# Nanobody recognition of a polar loop surface on Spt5

A surface made mostly of polar side chains and exposed backbone is difficult to bind, because water already satisfies its hydrogen bonds and a partner must replace those it displaces. The site considered here, on the transcription elongation factor Spt5 from the TACK group of archaea, is of this kind and consists largely of loops. The structures are all modelled, and every stated effect on binding is a prediction drawn from the modelled interface, with nothing measured.

Target sequence: MSEVTESHLFALRTTGGQEKVVLRQLEAKMRSGELDVQSVLIVDNLKGYVVIEANDPQVMFMATQGLRHVKGQLRGELEFSEIENYLIKKSTVSELAVDGTVEVIGGPFKGMKATITRVDHDKEEATVILLDAPYQLPVTVDANYLKPVAS

Starting nanobody: QVQLQESGGGLVQAGGSLRLSCAVSGSNFRILFADWYRQAPGKQRELVASLYNDGSTKYADSVKGRFTITRDNAKNTVYLQMNSLKPEDTAVYYCHADLIYDYDDDDDYDYWGQGTQVTVSS

The predicted pose of the binder on its target:
């Protein structure tokens, strides 16, 4: 007979941008011996969550106590395939097209819509004209700050 | 604008009790986390009590068994019940909290109160 050690994945909901602070709190619990978990993970494309790998699901009761920036625990276990989908990173610049309409999702122009006039795939930049601005000046921005608007 | 407003400080004899309150001045905010700090003259500010979103609490050793942190979500207020007060509890007490908006805001913001004086006479 072979022994099988099962791993279980759980998620904590955090406030956005505080995932590393939550990770440090969990690491402190691990160092003190308070928390017996296999790993604690931040997934770059999964904002507002910290993933915990443990052999014993009941450890999550101790893991979730007394944490700042934690909104709660997601009910149930995660499948690795669910996390895997968030690890698949698309090149945002490959989705941009000249004359396409985009929304700016970061930087000083966040929330504005724009039309793409130029795409630089090597630099991952795009030049846009803001639709809500009084002047039609080209602005070059990080392509990762642009989200195509569905047409 | 959002403020934390402390109240309940004052002068009390040793062995007495006080209840400090820390109220959020905005209806659009919820308390995600709160704690109380104190600072006596000539000393560094120290953590007194913490109240986490899951309802768990932590206390400084010097106040365990005497102080209790609680909250009333309906009033958007955090309390510090201080019993069996000692002269060494004399300090300015500060409320600190992480607040989130009632809307689907994923971010939180931390705020400090102005402080309230607690003086315990022998």
């Amino acid at each position: 007979m072979s022994e099988v050690t099962e791993s279980h994945l759980f998620a904590l909901r955090t406030t956005g941008g505080q995932e590393k602070v939550v990770l440090r709190q969990l690491e402190a619990k691990m160092r003190s011996g308070e928390l017996d978990v296999q790993s604690v993970l931040i997934v770059d494309n999964l904002k507002g969550y910290v993933v915990i790998e443990a052999n014993d699901p009941q450890v999550m009761f101790m893991a979730t106590q007394g944490l700042r920036h934690v909104k709660g625990q997601l009910r149930g276990e995660l499948e690795f395939s669910e996390i895997e989908n968030y690890l698949i990173k698309k090149s945002t610049v490959s989705e941009l097209a000249v004359d396409g309409t985009v929304e700016v999702i970061g930087g000083p122009f966040k929330g504005m819509k724009a039309t793409i006039t130029r795409v630089d795939h090597d630099k991952e930049e795009a030049t846009v004209i803001l639709l809500d601005a009084p002047y039609q000046l080209p602005v070059t921005v990080d392509a990762n700050y642009l989200k195509p608007v569905a047409s | 604008q959002v403020q934390l407003q402390e109240s309940g400080g004052g002068l009390v004899q040793a062995g007495g009790s006080l209840r400090l309150s820390c109220a959020v001045s905005g209806s659009n905010f919820r308390i995600l986390f709160a704690d109380w700090y104190r600072q006596a003259p000539g000393k560094q500010r120290e953590l007194v009590a913490s109240l986490y979103n899951d309802g768990s609490t932590k206390y400084a050793d010097s106040v365990k068994g005497r102080f209790t942190i609680t909250r009333d979500n309906a009033k958007n207020t955090v309390y510090l019940q201080m019993n069996s007060l000692k002269p060494e509890d004399t300090a300015v007490y500060y409320c600190h909290a992480d607040l989130i908006y009632d809307y689907d805001d994923d971010d939180d913001y931390d705020y400090w109160g102005q402080g309230t004086q607690v003086t315990v006479s022998s």

Residues are numbered sequentially along each chain, without an antibody numbering scheme. Each trial edits the parent, meaning the best nanobody so far.

## CDR1 and CDR3 around the target loops

Trial 1 changes leucine 32 to isoleucine, alanine 34 to glycine and tyrosine 103 to aspartate, and computed binding falls sharply. In the parent, Leu32 of CDR1 rests against the target's His69 and Lys71, while Ala34 and Tyr103 make no consistent contact. The variant cannot be placed reliably. Altered branching at 32 or a looser backbone at 34 could be responsible, but the edits cannot be separated.

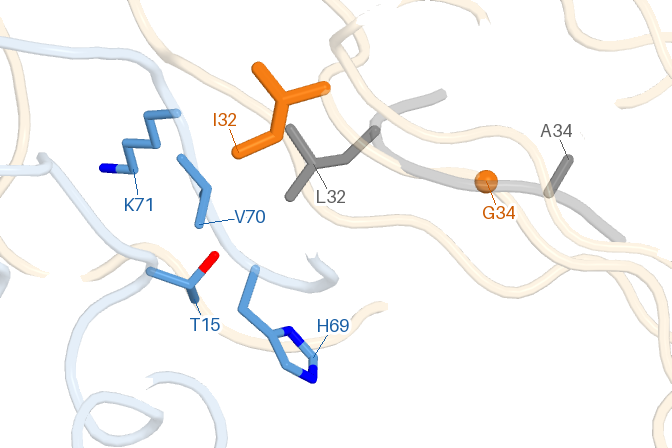
Leucine 32 to isoleucine and alanine 34 to glycine near target Thr15, His69, Val70 and Lys71, with old side chains gray, new ones orange and target residues blue. Throughout, dashed lines are the polar contacts of just the one model drawn; some don't hold up in repeat predictions, and the text doesn't count them.

Trial 2, aspartate 98 to glutamate, underperforms in silico. The parent's Asp98, in CDR3, forms a salt bridge with target Arg68, whereas the variant has no dependable binding geometry. Since the charge is unchanged, side-chain length may matter here.

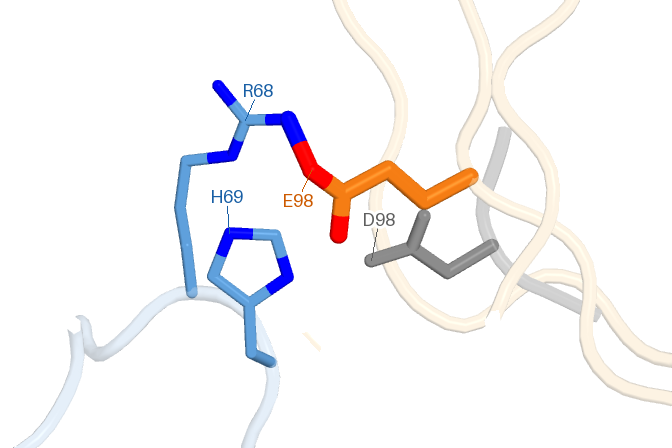
Aspartate 98 to glutamate beside target Arg68 and His69.

In trial 3, aspartate 106 to glycine lowers computed binding. Asp106 of CDR3 makes a backbone-to-backbone hydrogen bond with target Gly16. Glycine could in principle do the same, but the variant's position is uncertain, suggesting that the side chain helps to shape or attract the loop.

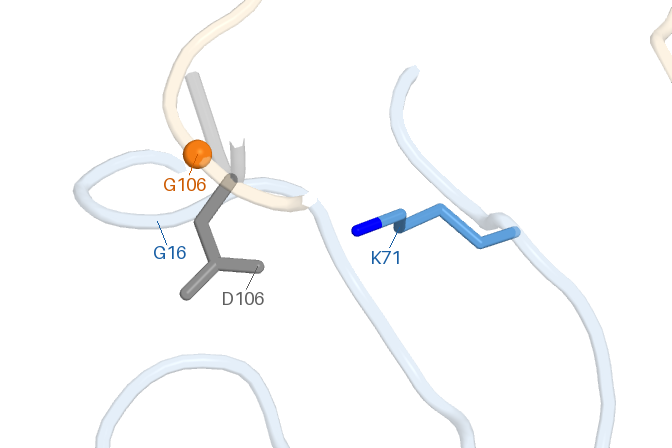
Aspartate 106 to glycine, overlaid on the parent's pose, near target Gly16 and Lys71.

Trial 4 combines leucine 32 to glycine, isoleucine 100 to leucine and aspartate 106 to leucine, and underperforms badly in silico. The edits remove the side chain lying against target His69 and Lys71, reshape one that grazes Thr15, and make the partner of Gly16 hydrophobic. No trustworthy complex emerges, and the loss cannot be assigned to one edit.

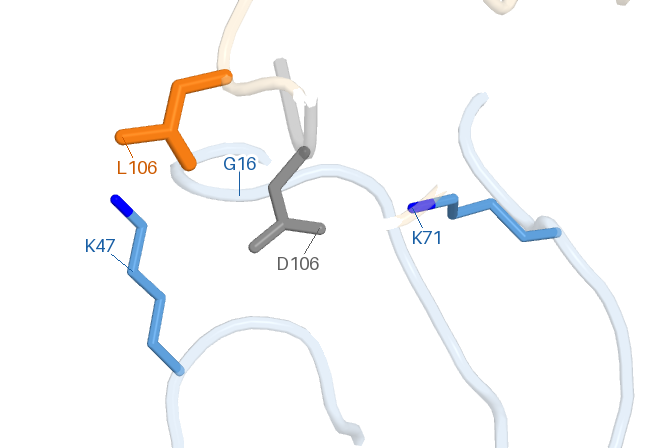
Aspartate 106 to leucine, overlaid on the parent's pose, near target Gly16, Lys47 and Lys71.

With aspartate 106 to threonine in trial 5, computed binding goes down. Thr106 keeps the backbone hydrogen bond to target Gly16, so the contacts do not explain the loss. Every replacement tried here removes a negative charge, which may be useful near the target's lysines even without a direct salt bridge.

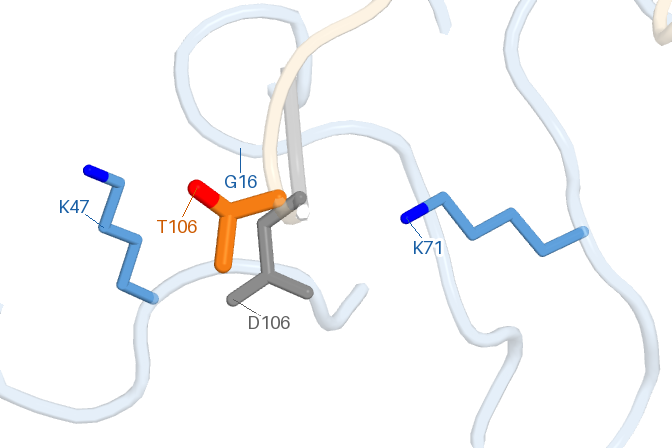
Aspartate 106 to threonine near target Gly16, Lys47 and Lys71.

## CDR2 and the surface around Gly66

Trial 6, aspartate 54 to glutamate, outperforms the parent in silico. Both versions of this CDR2 residue lie against target Gln65 and hydrogen-bond to the backbone of Gly66. The extra methylene may allow a more relaxed fit, although the unchanged contacts offer no direct explanation. Glu54 is carried forward.

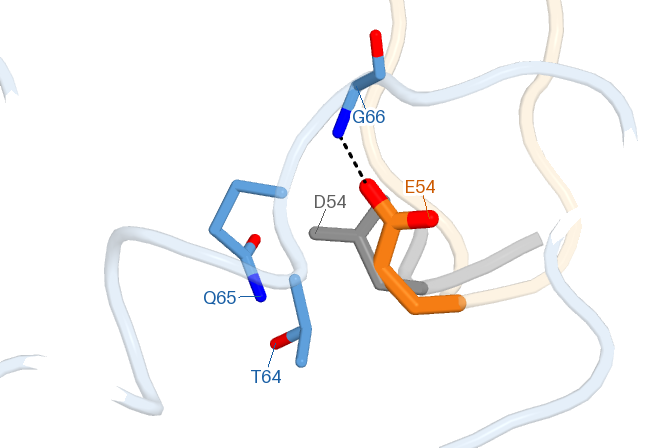
Aspartate 54 to glutamate beside target Thr64, Gln65 and Gly66.

## The basic patch around Arg68 and Lys71

Trial 7 changes asparagine 53 to threonine, aspartate 98 to serine and aspartate 105 to asparagine, and computed binding drops steeply. In this parent, Asn53 hydrogen-bonds to the backbone of target Val70 and Lys71, and Asp98 pairs with Arg68. Asp105 forms salt bridges with target Arg13 and Lys71, plus a backbone hydrogen bond to the latter. The variant finds no reliable placement. Neutral side chains cannot sustain those salt bridges, but each edit's share is unknown.

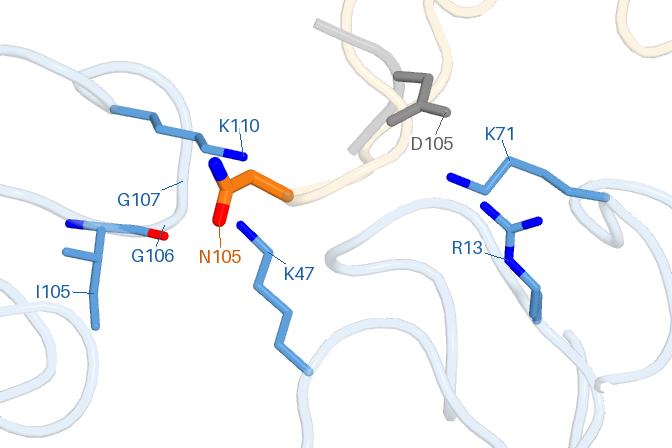
Aspartate 105 to asparagine, overlaid on the parent's pose, with target residues including Arg13, Lys47 and Lys71.

Aspartate 98 to lysine, in trial 8, underperforms by a wide margin in silico. A positive charge replaces the salt-bridge partner of target Arg68, and the complex becomes poorly defined. Repulsion is the likely cause.

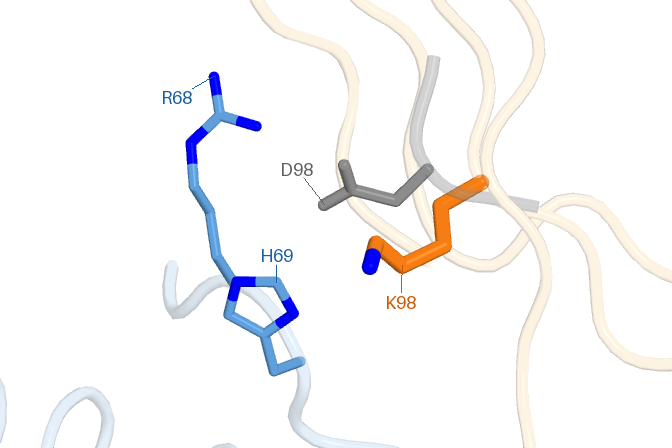
Aspartate 98 to lysine beside target Arg68 and His69.

Trial 9 applies aspartate 98 to glutamate to the Glu54 parent, and computed binding goes down. Here Glu98 keeps the salt bridge with target Arg68 and adds a hydrogen bond to His69, while the nanobody's Asp110 also pairs with Arg68. The added contacts leave the loss unexplained. Glutamate's result on both parents suggests that the shorter acid fits better.

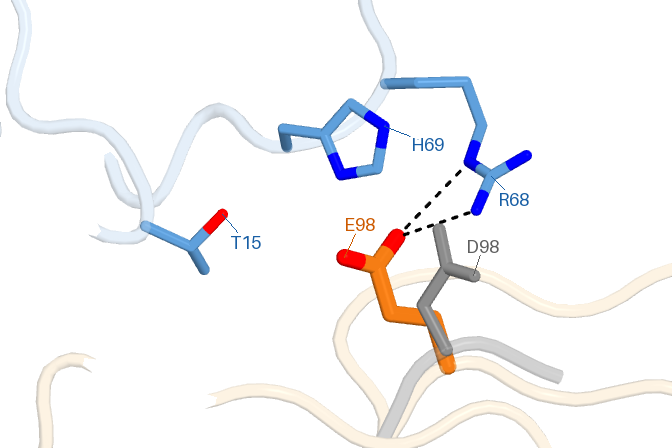
Aspartate 98 to glutamate with target Thr15, Arg68 and His69.

In trial 10, aspartate 98 to arginine sharply reduces computed binding. Arginine cannot reproduce the salt bridge to target Arg68, and no convincing arrangement is found. Both bases fare far worse than aspartate and glutamate only plainly worse, implying that charge matters most at 98 and length next.

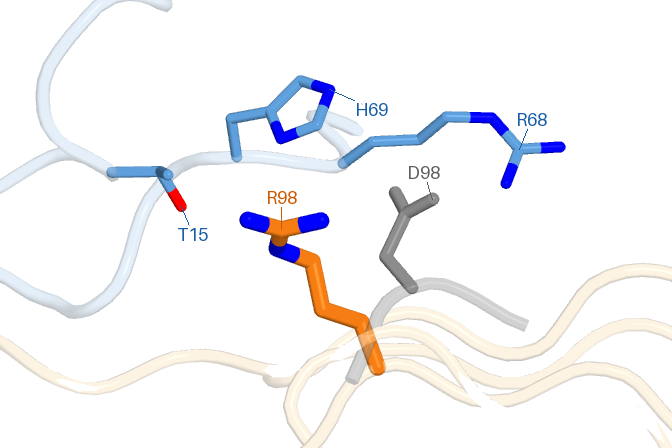
Aspartate 98 to arginine with target Thr15, Arg68 and His69.

## The Gln65 to Lys71 segment and its neighbours

Trial 11 changes tyrosine 52 to histidine, aspartate 104 to glutamine and aspartate 107 to serine, and greatly underperforms in silico. The parent's Tyr52, in CDR2, covers target Gly66, Leu67 and Arg68. In CDR3, Asp107 forms a salt bridge with target Lys47, while Asp104 has no persistent partner. The variant's orientation is unresolved. Either the smaller, more polar ring or the lost charges could contribute.

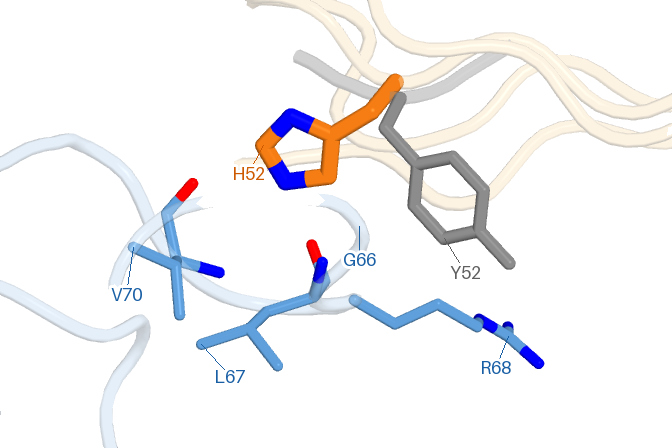
Tyrosine 52 to histidine, overlaid on the parent's pose, with target Gly66, Leu67, Arg68 and Val70.

Computed binding falls heavily in trial 12, serine 56 to aspartate. Ser56 of CDR2 only brushes target Gln65 and Gly66 in this parent, though it hydrogen-bonds to the Gly66 backbone in the starting design. The variant cannot be positioned with confidence. A carboxylate may be poorly tolerated near backbone carbonyls and the nanobody's own Glu54.

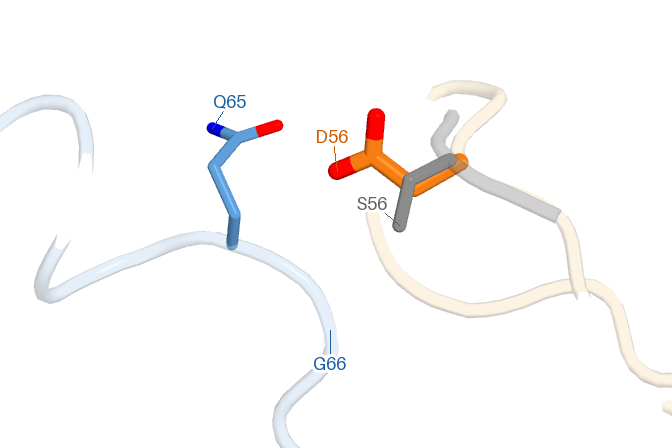
Serine 56 to aspartate, overlaid on the parent's pose, beside target Gln65 and Gly66.

Trial 13 changes phenylalanine 33 to aspartate, and computed binding goes up. Phe33 of CDR1 leans on target Arg68. Asp33 keeps that contact and adds a hydrogen bond to the backbone of His69, while the nanobody's Asp35 gains a salt bridge with Arg68. Removing the ring may let the arginine settle among acidic groups. Asp33 joins Glu54 in the parent.

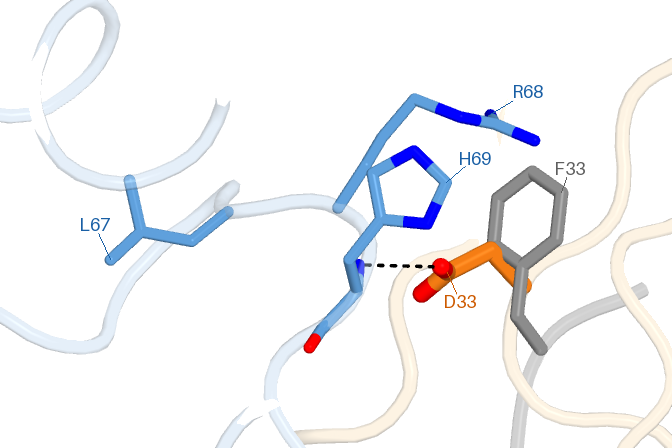
Phenylalanine 33 to aspartate beside target Leu67, Arg68 and His69.

Trial 14, asparagine 53 to threonine, underperforms severely in silico. Asn53 of CDR2 hydrogen-bonds to the backbone of target Val70 and Lys71, and the variant lacks a credible docking position. The shorter, branched threonine probably cannot match the amide's reach. This edit alone is costly, so it may explain part of the loss in trial 7.

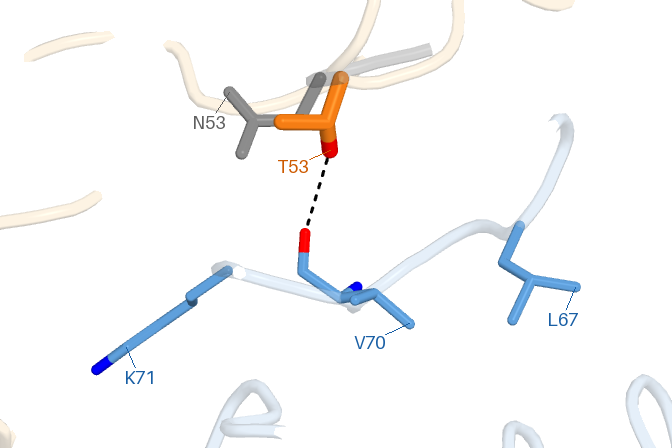
Asparagine 53 to threonine beside target Leu67, Val70 and Lys71.

Trial 15 changes tyrosine 52 to phenylalanine, aspartate 105 to proline and aspartate 107 to tyrosine, and outperforms the parent in silico. Phe52 covers target Gly66, Leu67 and Arg68 as tyrosine does, so the hydroxyl appears dispensable. Asp105 has no stable contact in this parent, whereas Pro105 makes a backbone hydrogen bond to target Lys71. Asp107 only skims target Thr15 and Gly16, whereas Tyr107 rests on Gly16. The nanobody's Leu32 loses its contact with Lys71. Proline may stiffen CDR3 and tyrosine may improve its fit, but no edit is isolated. All three are kept.

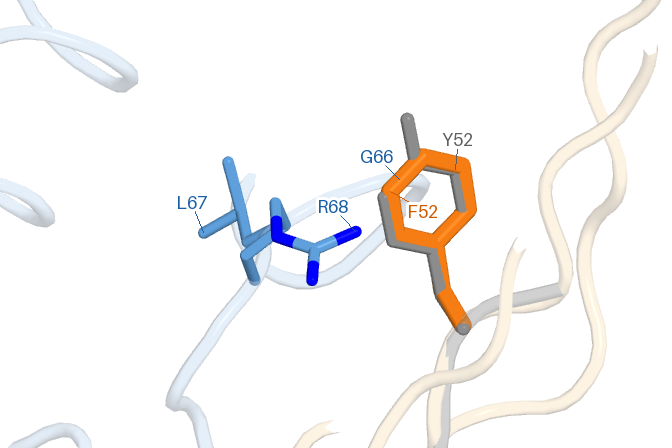
Tyrosine 52 to phenylalanine, with the old binder overlaid on the new pose, against target Gly66, Leu67 and Arg68.

## The interface as a whole

The best design carries Asp33, Phe52, Glu54, Pro105 and Tyr107. It far outperforms the starting nanobody in silico, although its predicted interface is only moderately certain.

Final nanobody: QVQLQESGGGLVQAGGSLRLSCAVSGSNFRILDADWYRQAPGKQRELVASLFNEGSTKYADSVKGRFTITRDNAKNTVYLQMNSLKPEDTAVYYCHADLIYDYDPDYDYDYWGQGTQVTVSS

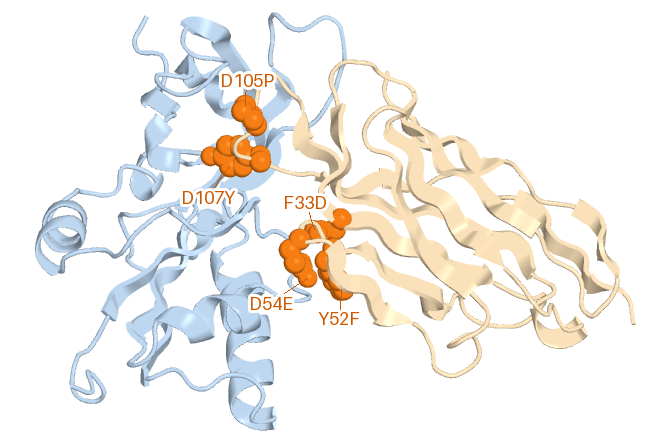
The final complex, with the target pale blue, the nanobody pale orange and side chains that differ from the start as orange spheres.

The predictions favor short acids around target Arg68: Asp98 and Asp35 for salt bridges, and Asp33 to reach the His69 backbone. Along the neighbouring target backbone, they favor a hydrophobic aromatic ring at nanobody position 52 and well-placed hydrogen-bonding groups from Asn53, Glu54 and Ser56, with Leu32 remaining against His69. In CDR3, the preferred design has Asp106 and Tyr107 at target Gly16, Asp108 at Thr15 and His69, and Pro105 at Lys71. Asp35 and Asp108 are never varied, so their roles rest on modelled contacts alone.

The predictions argue against a base or a longer acid at nanobody position 98, threonine at 53, and glycine or threonine at 106. They also disfavor aspartate at 56, suggesting that this basic site rewards negative charge only where it has a suitable partner.